Side-chain preferences of an antibody Fv modelled against a Veillonella DUF370 protein

The target was a DUF370 domain-containing protein from Veillonella, possibly represented here by a single domain. Its site was a largely hydrophobic surface of strands and neighbouring helices. All structures and binding outcomes described here were computational estimates, and none was measured.

Target sequence: MYLDVGFGYKLAVNEIYALLPINILSVKNLALEKRKQGKMIRATKGRKGRSLLLLKNGMVCVSAYTTDEIVNNIHELNIVNRNGGKLDDE

Starting Fv: VH: QVHLVQSGAEVKEPGSSVTVSCKASGGTFRRSVFSWVRQAPGQGLEWMGGIMVLFEFATSAQRFQGRVTFTADESTTTVYMDLSSLRSDDTAVYYCARSDDVPDPITGLHRPSGLDSWGQGTLVTVSS VL: EIVMTQSPATLSLSSGERATLSCRASRSVGKYLAWYQQKPGQAPRLLIYDASKRATGFSARFAGSGSGTEFTLTISSLQSEDSAIYYCQQYHLFLSWTFGQGTKVEIK

Co-folded model of the target and the binder:
């Protein structure tokens, strides 16, 4: 099951550990350090990064989608994958 | 199941620095998120910041920016808090606490849960 | 930053009474809300997580409820060992957590 993280980049959902908003200074510094180490996937195509995905292998991916947009994309992917299952319980 | 043991009480002069250690046993150290929480005498709990060990990613509450550093040593399963430029109002008990990362039931993304393991606390007294 | 406000500051009740503690968030925190119990001279202890899930070692007398901005901790039959300070804490934003100021529960 693959998540769209922008501009044709796709990540296997099971390889994503966590999601951070990139407008926080410590998250920006994390992205910078990972870039220096060659451990960053840039999925922004020159657009402003808005979220950072922490990957289980220790790499990071910077996306132009916000954290809310990534969450919504996961939710939409789960709906399609369940093929008409119920998602409206509270 | 996770046990946290902190270093002993310290008495410090204003303007100096303190390091408090927190040794973890049990559970998986790498997949832990550690927080530091302090409590001044007669006061409530204050979150200072923390560290995600797996990513060596630390952050602090804004009021401590520039004064506090969080580190982890995987070989000794120990996390550290270094607080500099101490003032008398830094007198407090300093706790380390651990949260387990759990998959969010909706997104499957890991997130910290509540702080389910706490150290015994370390009294730091800054004399005036 | 998300401010957590607890009420009342102190709750003095007789053994066997029902205690109701309130916690309000300045913005929605969804269900990402924990309650802690702290007795004098001890570290805090996780009591409730995810708004309503009881931590191991606490009896069913403790119940958490709420979502969004309004949360409640209820102790259905107050025992002498429940005398403590109770703190709520939000963890909605992965990197910015805050505690309420606490509610002291006393047994008359």
């Amino acid at each position: 099951m693959y998540l769209d993280v922008g501009f044709g980049y796709k990540l296997a959902v099971n390889e994503i550990y966590a999601l951070l908003p990139i407008n926080i200074l410590s998250v920006k510094n994390l992205a910078l350090e990972k870039r220096k180490q060659g451990k960053m996937i840039r999925a922004t195509k020159g657009r402003k990064g808005r979220s950072l995905l922490l990957l289980k292998n220790g790499m990071v991916c910077v996306s132009a989608y916000t954290t809310d947009e990534i969450v919504n994309n996961i939710h939409e992917l789960n709906i399609v994958n369940r093929n008409g299952g119920k998602l409206d319980d509270e | 199941q996770v046990h946290l043991v902190q270093s002993g009480a310290e008495v410090k002069e204003p303007g100096s620095s303190v390091t408090v250690s927190c040794k973890a046993s049990g559970g998986t150290f790498r997949r832990s998120v550690f927080s530091w929480v302090r409590q001044a005498p007669g006061q409530g709990l204050e979150w200072m910041g923390g560290i995600m060990v797996l990513f060596e990613f630390a952050t602090s509450a804004q009021r401590f920016q520039g004064r506090v550093t969080f580190t982890a040593d995987e070989s000794t399963t120990t996390v550290y808090m270094d607080l500099s430029s101490l003032r008398s109002d830094d007198t407090a008990v300093y706790y380390c606490a651990r949260s387990d990362d759990v998959p969010d039931p909706i997104t499957g993304l890991h997130r910290p849960s509540g702080l389910d393991s706490w150290g015994q606390g370390t009294l730091v007294t800054v004399s005036s | 930053e998300i401010v957590m406000t607890q009420s009342p500051a102190t709750l003095s009740l007789s053994s066997g009474e029902r205690a109701t503690l309130s916690c309000r968030a300045s913005r929605s925190v969804g269900k990402y809300l924990a309650w802690y119990q702290q007795k004098p001279g001890q570290a805090p202890r996780l009591l409730i997580y995810d708004a309503s899930k009881r931590a191991t070692g606490f009896s069913a007398r403790f119940a958490g409820s709420g979502s969004g901005t309004e949360f409640t901790l209820t102790i259905s039959s107050l025992q002498s060992e429940d005398s403590a300070i109770y703190y709520c804490q939000q963890y909605h934003l992965f990197l910015s957590w805050t505690f309420g100021q606490g509610t002291k529960v006393e047994i008359k």

Residues were numbered sequentially along each chain; antibody residues carry the prefix VH or VL, and unprefixed residues belong to the target. In the starting model, CDR-H2 lay across the strand residues Tyr17, Leu20, Leu54 and Leu55 and the helix bearing Ser26, Val27 and Leu30. CDR-H3 ran alongside Tyr17 to the helix containing Ile74 and Asn78, while CDR-L3 met Leu20. Each mutant was made from, and compared with, the best design then available, termed the template.

With proline in place of VH His110, in CDR-H3, predicted affinity decreased. The histidine had rested against Tyr17 and formed a main-chain hydrogen bond with it, whereas proline only grazed Ile16, Tyr17 and Lys56. Proline lacks an amide hydrogen and restricts the backbone, which probably made it unsuited to pairing with the target strand.

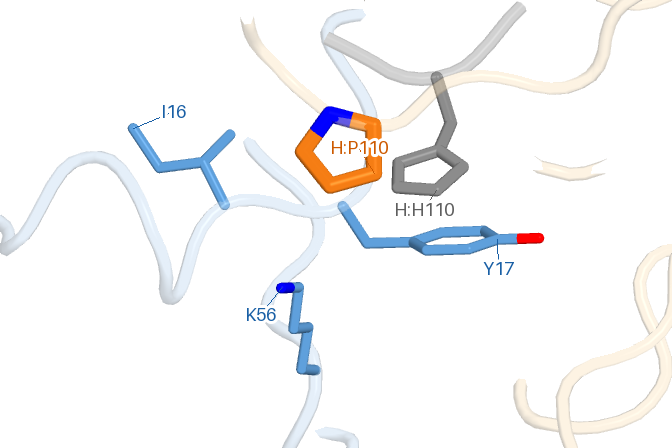
Proline in place of VH His110 near Ile16, Tyr17 and Lys56, with the old side chain in gray, the new one in orange and target residues in blue. Each close-up shows one of several predicted models, with close polar atoms joined by dashes; some don't hold up in repeat predictions, and the text doesn't count them.

Aspartate in place of VL Leu93, in CDR-L3, was predicted to be affinity-neutral. Neither residue made lasting contact with the target, so the added charge could presumably remain in solvent.

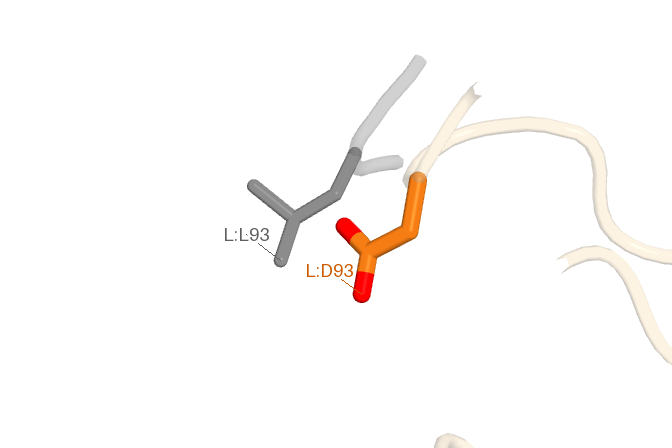
Aspartate in place of VL Leu93, with no target residue near enough to be drawn.

With arginine in place of VL Leu95, modelled binding weakened. Arginine reached Ile24, where leucine had made no persistent contact, but the hydrogen bond from VH Thr59 to Ser26 disappeared. A long, charged side chain may have been poorly accommodated beside this nonpolar patch.

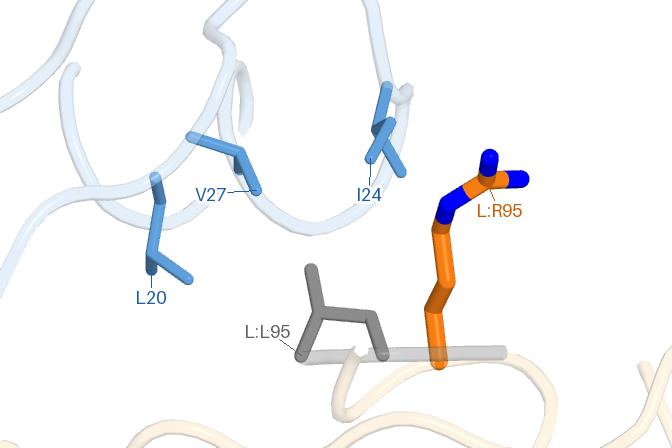
Arginine in place of VL Leu95, shown with Leu20, Ile24 and Val27.

Predicted affinity was maintained with tyrosine in place of VH Arg31, in CDR-H1. Both side chains merely brushed Tyr17, suggesting that neither the charge nor the ring contributed much at this edge of the interface.

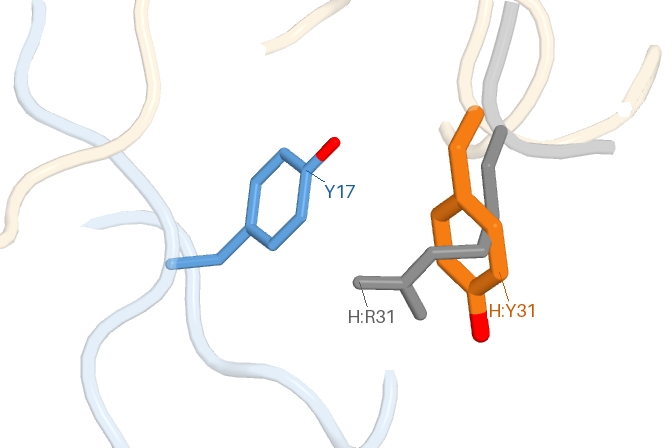
Tyrosine in place of VH Arg31, beside Tyr17.

Aspartate in place of VH Leu109 was an affinity-neutral mutation in the model. Leucine had nestled among Ile16, Leu19 and Ile74, while aspartate only skimmed Lys56. The pose shifted, losing hydrogen bonds to Ser26 and Asn78 but gaining one between the VH Arg31 backbone and Tyr17. The rearrangement may have offset the lost packing, so this was weak evidence that the original pocket accepted a charge.

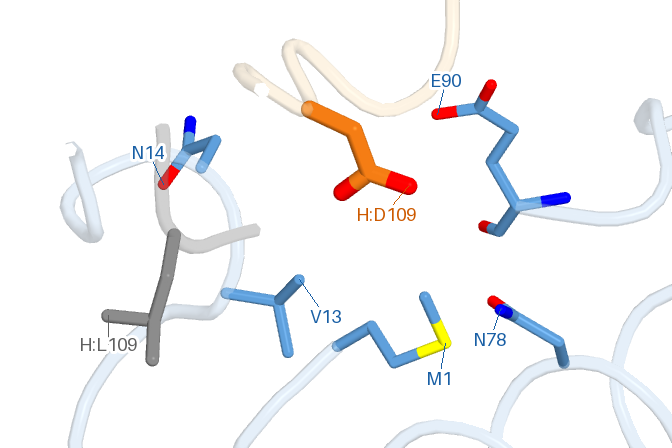
Aspartate in place of VH Leu109, with the old binder superposed on the new pose and Val13, Asn14 and Asn78 among the target residues drawn.

With isoleucine in place of VH Arg31, predicted binding held steady. The branched hydrophobe kept the same marginal contact with Tyr17 and apparently found no further surface to bury.

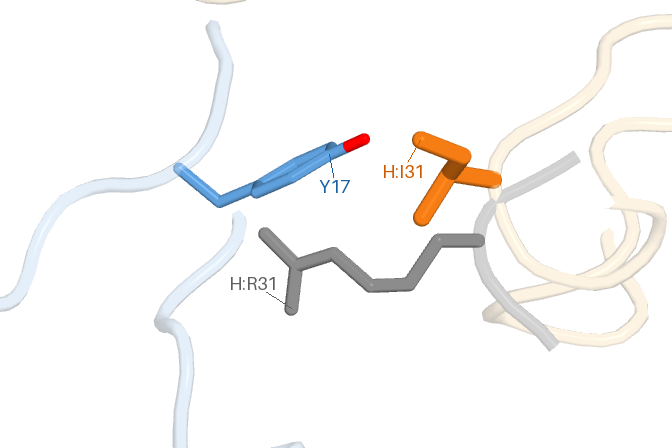
Isoleucine in place of VH Arg31, beside Tyr17.

Computed affinity decreased with leucine in place of VH His110. Leucine lay against Lys56, giving up both the packing and the main-chain hydrogen bond with Tyr17, and contacts with Leu20, Ser26 and Leu54 were lost elsewhere. Unlike proline, leucine retains an amide hydrogen, so an intact backbone alone did not seem enough to preserve the pairing.

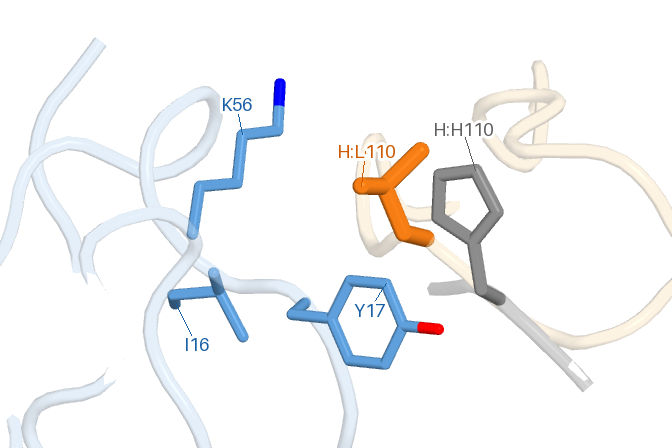
Leucine in place of VH His110, shown with Ile16, Tyr17 and Lys56.

Isoleucine in place of VL Leu95 was computed to be affinity-neutral. It gained contact with Ile24, but VL Phe94 left Leu20 and VH Met52 left Leu54, and these changes may have cancelled out.

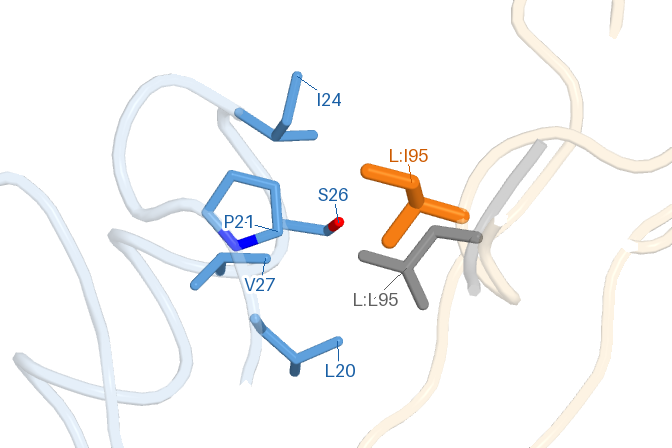
Isoleucine in place of VL Leu95, shown with Leu20, Pro21, Ile24, Ser26 and Val27.

With glycine in place of VH Ala58, in CDR-H2, modelled binding held steady. Removing the methyl group ended only a faint contact with Ser26, which presumably had contributed little.

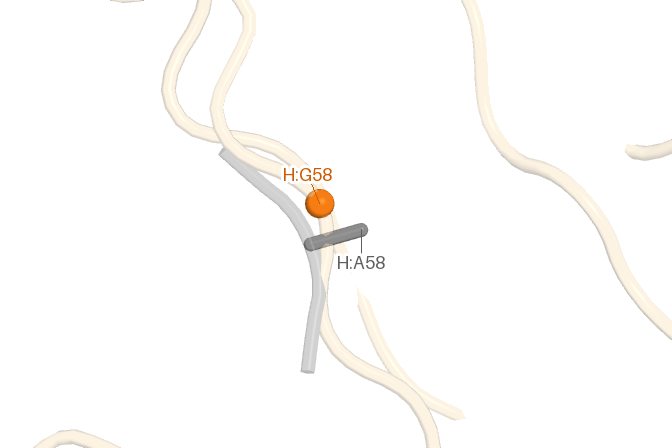
Glycine in place of VH Ala58, with no target residue within drawing range.

Predicted affinity was maintained with leucine in place of VH Arg31. Leucine also remained at the fringe of Tyr17, and the similar behaviour of charged, aromatic and aliphatic residues marked this position as permissive.

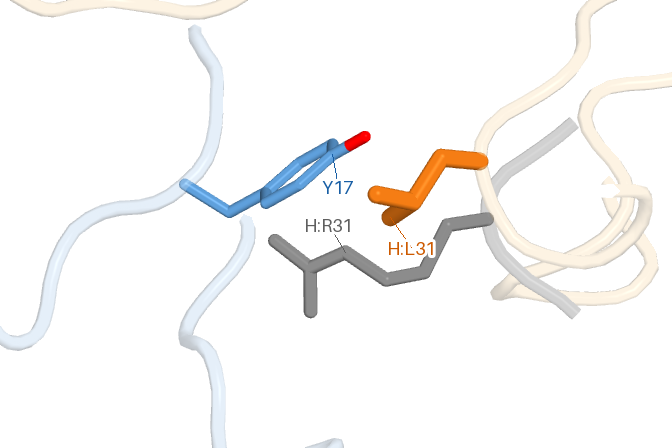
Leucine in place of VH Arg31, beside Tyr17.

A mutant combining phenylalanine in place of VH Leu54, lysine in place of VH Phe57 and glutamate in place of VH Asp101 was predicted to be strongly affinity-reducing. In the template, VH Leu54 and VH Asp101 both contacted Tyr17, the latter also by a hydrogen bond, and VH Phe57 covered Leu20, Ser26, Val27 and Leu30. The mutant could not be placed reliably on the target, so its contacts were unknown. Crowding at Tyr17 and a charge on a hydrophobic patch were both plausible causes, but no single mutation could be blamed.

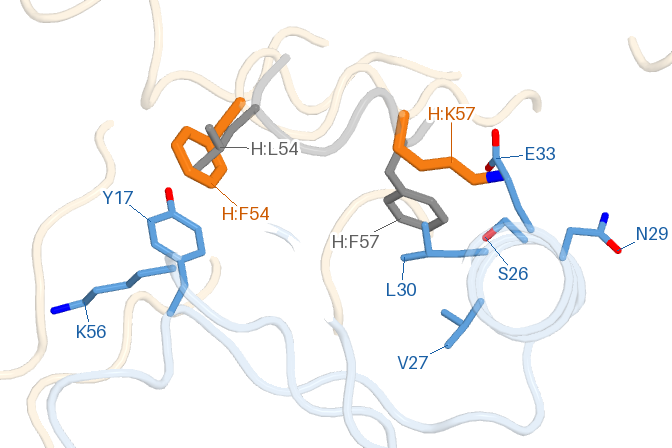
Lysine in place of VH Phe57 and phenylalanine in place of VH Leu54, with Tyr17, Ser26, Val27, Leu30 and Lys56 among the target residues drawn.

With isoleucine in place of VH Phe57, computed binding held steady. Of the surface covered by the ring, isoleucine retained only Leu30. A smaller hydrophobe thus appeared sufficient, although the contacts did not explain why the lost coverage cost so little.

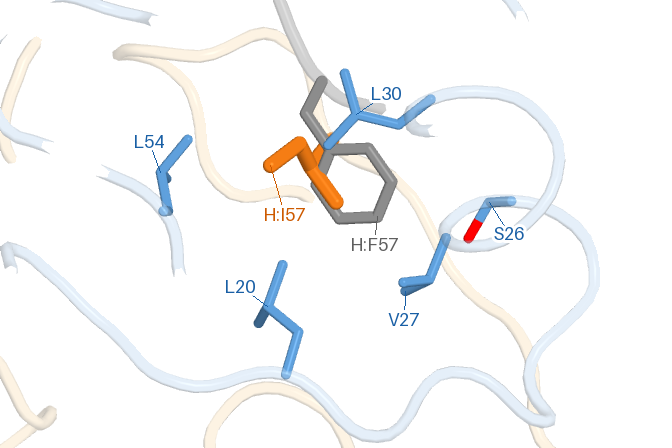
Isoleucine in place of VH Phe57, shown with Leu20, Ser26, Val27, Leu30 and Leu54.

Predicted affinity decreased with arginine in place of VH Thr107. Threonine had sat against Ile74, whereas arginine made only glancing contact with Ile74 and Asn78. This helical face probably suited a compact side chain better than a long, flexible cation.

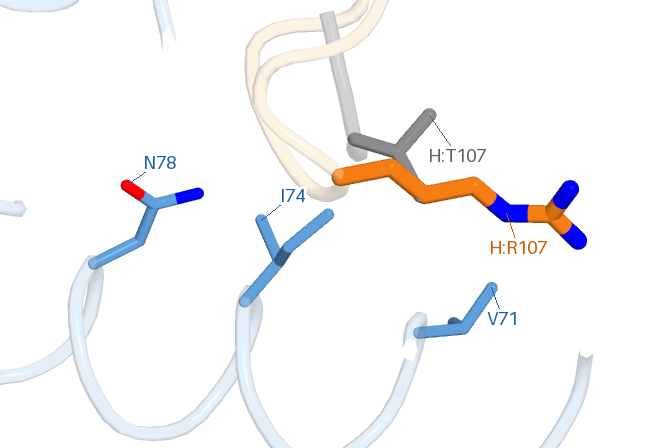
Arginine in place of VH Thr107, shown with Val71, Ile74 and Asn78.

Tryptophan in place of VH Phe55, in CDR-H2, was predicted to be affinity-enhancing. The indole kept the contacts of phenylalanine with Tyr17, Leu54 and Leu55 and extended to Lys34, Gly58 and Val60. The larger ring presumably filled the space between the strands and the adjacent helix more completely. This mutant became the template.

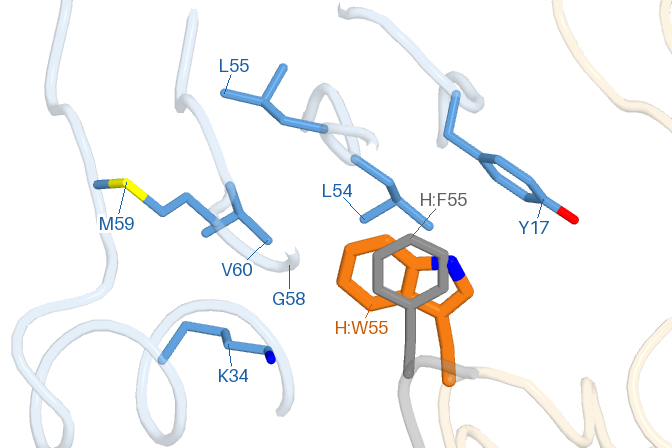
Tryptophan in place of VH Phe55, shown with Tyr17, Lys34, Leu54, Leu55, Gly58, Met59 and Val60.

With glutamine in place of VH Phe57, modelled binding weakened. Glutamine retained only Leu30, and the pose shifted, drawing VH Trp55 away from Lys34 and Val60 and VH Leu54 away from Tyr17. Isoleucine had kept the same lone partner without penalty on the earlier template, which suggested that polarity mattered more here than the loss of the ring.

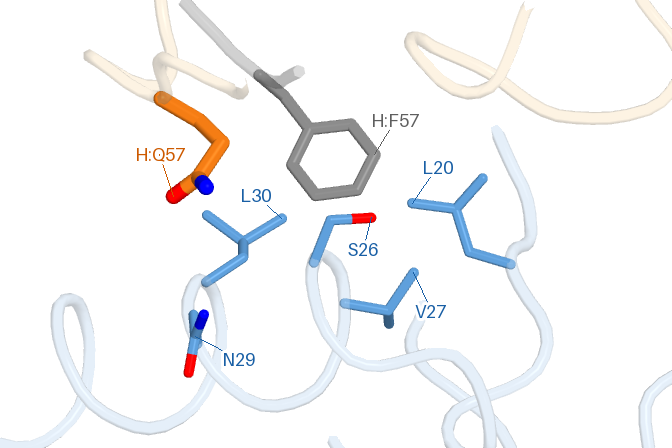
Glutamine in place of VH Phe57, shown with Leu20, Ser26, Val27, Asn29 and Leu30.

Predicted affinity increased with valine in place of VL Leu95. In this template leucine only brushed Leu20 and Ile24, whereas valine settled against Pro21 and Ile24. VL Leu93 also reached Pro21, although VL Phe94 left Leu20. The shorter side chain may have let CDR-L3 sit closer than isoleucine or arginine had, though those were examined on the earlier template. Valine was carried forward with VH Trp55.

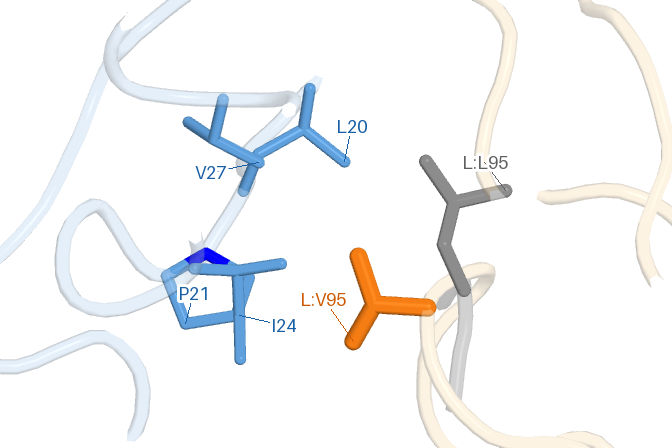
Valine in place of VL Leu95, shown with Leu20, Pro21, Ile24 and Val27.

A mutant with isoleucine in place of VH Arg31, asparagine in place of VH Phe57 and serine in place of VH His110 was affinity-reducing in the model. Isoleucine stayed peripheral, and serine preserved the packing and main-chain pairing with Tyr17 while losing a further hydrogen bond that histidine had made to its backbone. Asparagine kept only Leu30, and the pose shifted, separating VH Trp55 from Lys34's side chain and VH Thr59 from Ser26. The resemblance to the glutamine mutant suggested a cost of polarity at VH position 57, but that effect was not isolated.

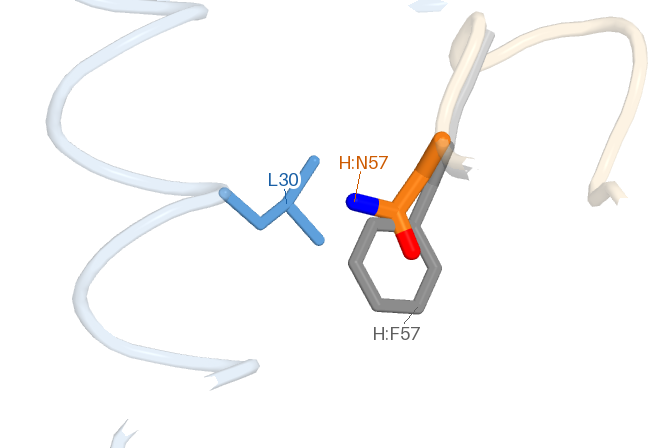
Asparagine in place of VH Phe57 near Leu30, with the old binder superposed on the new pose.

With isoleucine in place of VH Ala58, methionine in place of VH Asp101 and glutamine in place of VH His110, predicted binding improved. Isoleucine, like alanine, only grazed Ser26. Methionine lay against Tyr17 without the hydrogen bond of aspartate, and glutamine kept the packing and main-chain pairing with Tyr17 but not the additional bond made by histidine. Elsewhere, VH Thr107 gained Val71 and VH Leu109 lost Leu19. Burying methionine beside the tyrosine ring may have been less costly than burying a carboxylate, but the gain could not be assigned to one mutation, and all three were retained.

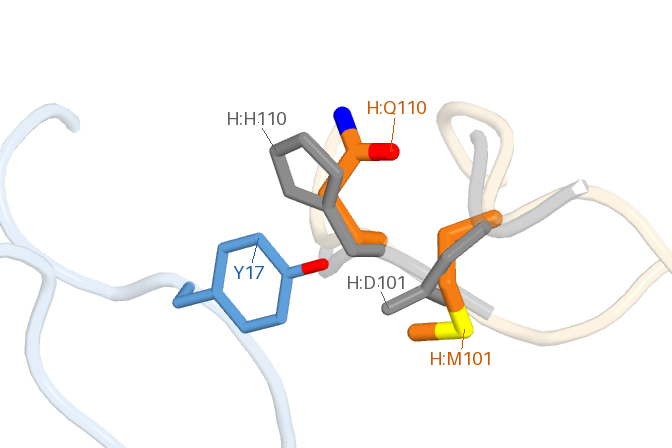
Glutamine in place of VH His110 and methionine in place of VH Asp101, around Tyr17.

This mutant was the best design overall, carrying VH Trp55, VH Ile58, VH Met101, VH Gln110 and VL Val95. Its interface was modelled with confidence, and it was predicted to bind far better than the starting Fv.

Final Fv: VH: QVHLVQSGAEVKEPGSSVTVSCKASGGTFRRSVFSWVRQAPGQGLEWMGGIMVLWEFITSAQRFQGRVTFTADESTTTVYMDLSSLRSDDTAVYYCARSDMVPDPITGLQRPSGLDSWGQGTLVTVSS VL: EIVMTQSPATLSLSSGERATLSCRASRSVGKYLAWYQQKPGQAPRLLIYDASKRATGFSARFAGSGSGTEFTLTISSLQSEDSAIYYCQQYHLFVSWTFGQGTKVEIK

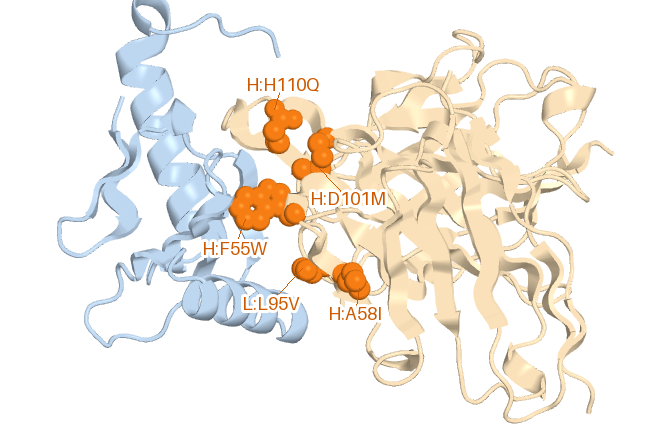
The final complex, with the target in pale blue, the binder in pale orange and side chains differing from the starting Fv as orange spheres.

Taken together, the predictions favoured close hydrophobic packing around a main-chain pairing with Tyr17. They favoured a large aromatic residue at VH position 55, spanning Tyr17, Lys34, Leu54 and Val60; a hydrophobe at VH position 57, against Leu30; and a small branched residue at VL position 95, against Pro21 and Ile24. At VH position 110, histidine, serine and glutamine all preserved the pairing, and glutamine was favoured in combination with VH Met101 and VH Ile58. VH Thr107 and VH Leu109 covered Ile74, while VH Thr59 and the VH Ile106 backbone supplied hydrogen bonds to Ser26 and Asn78. VH position 31 was tolerant, as were VH position 58 and VL position 93 in more limited sampling. The predictions argued against proline or leucine at VH position 110, polar residues at VH position 57, and arginine at VH position 107 or VL position 95.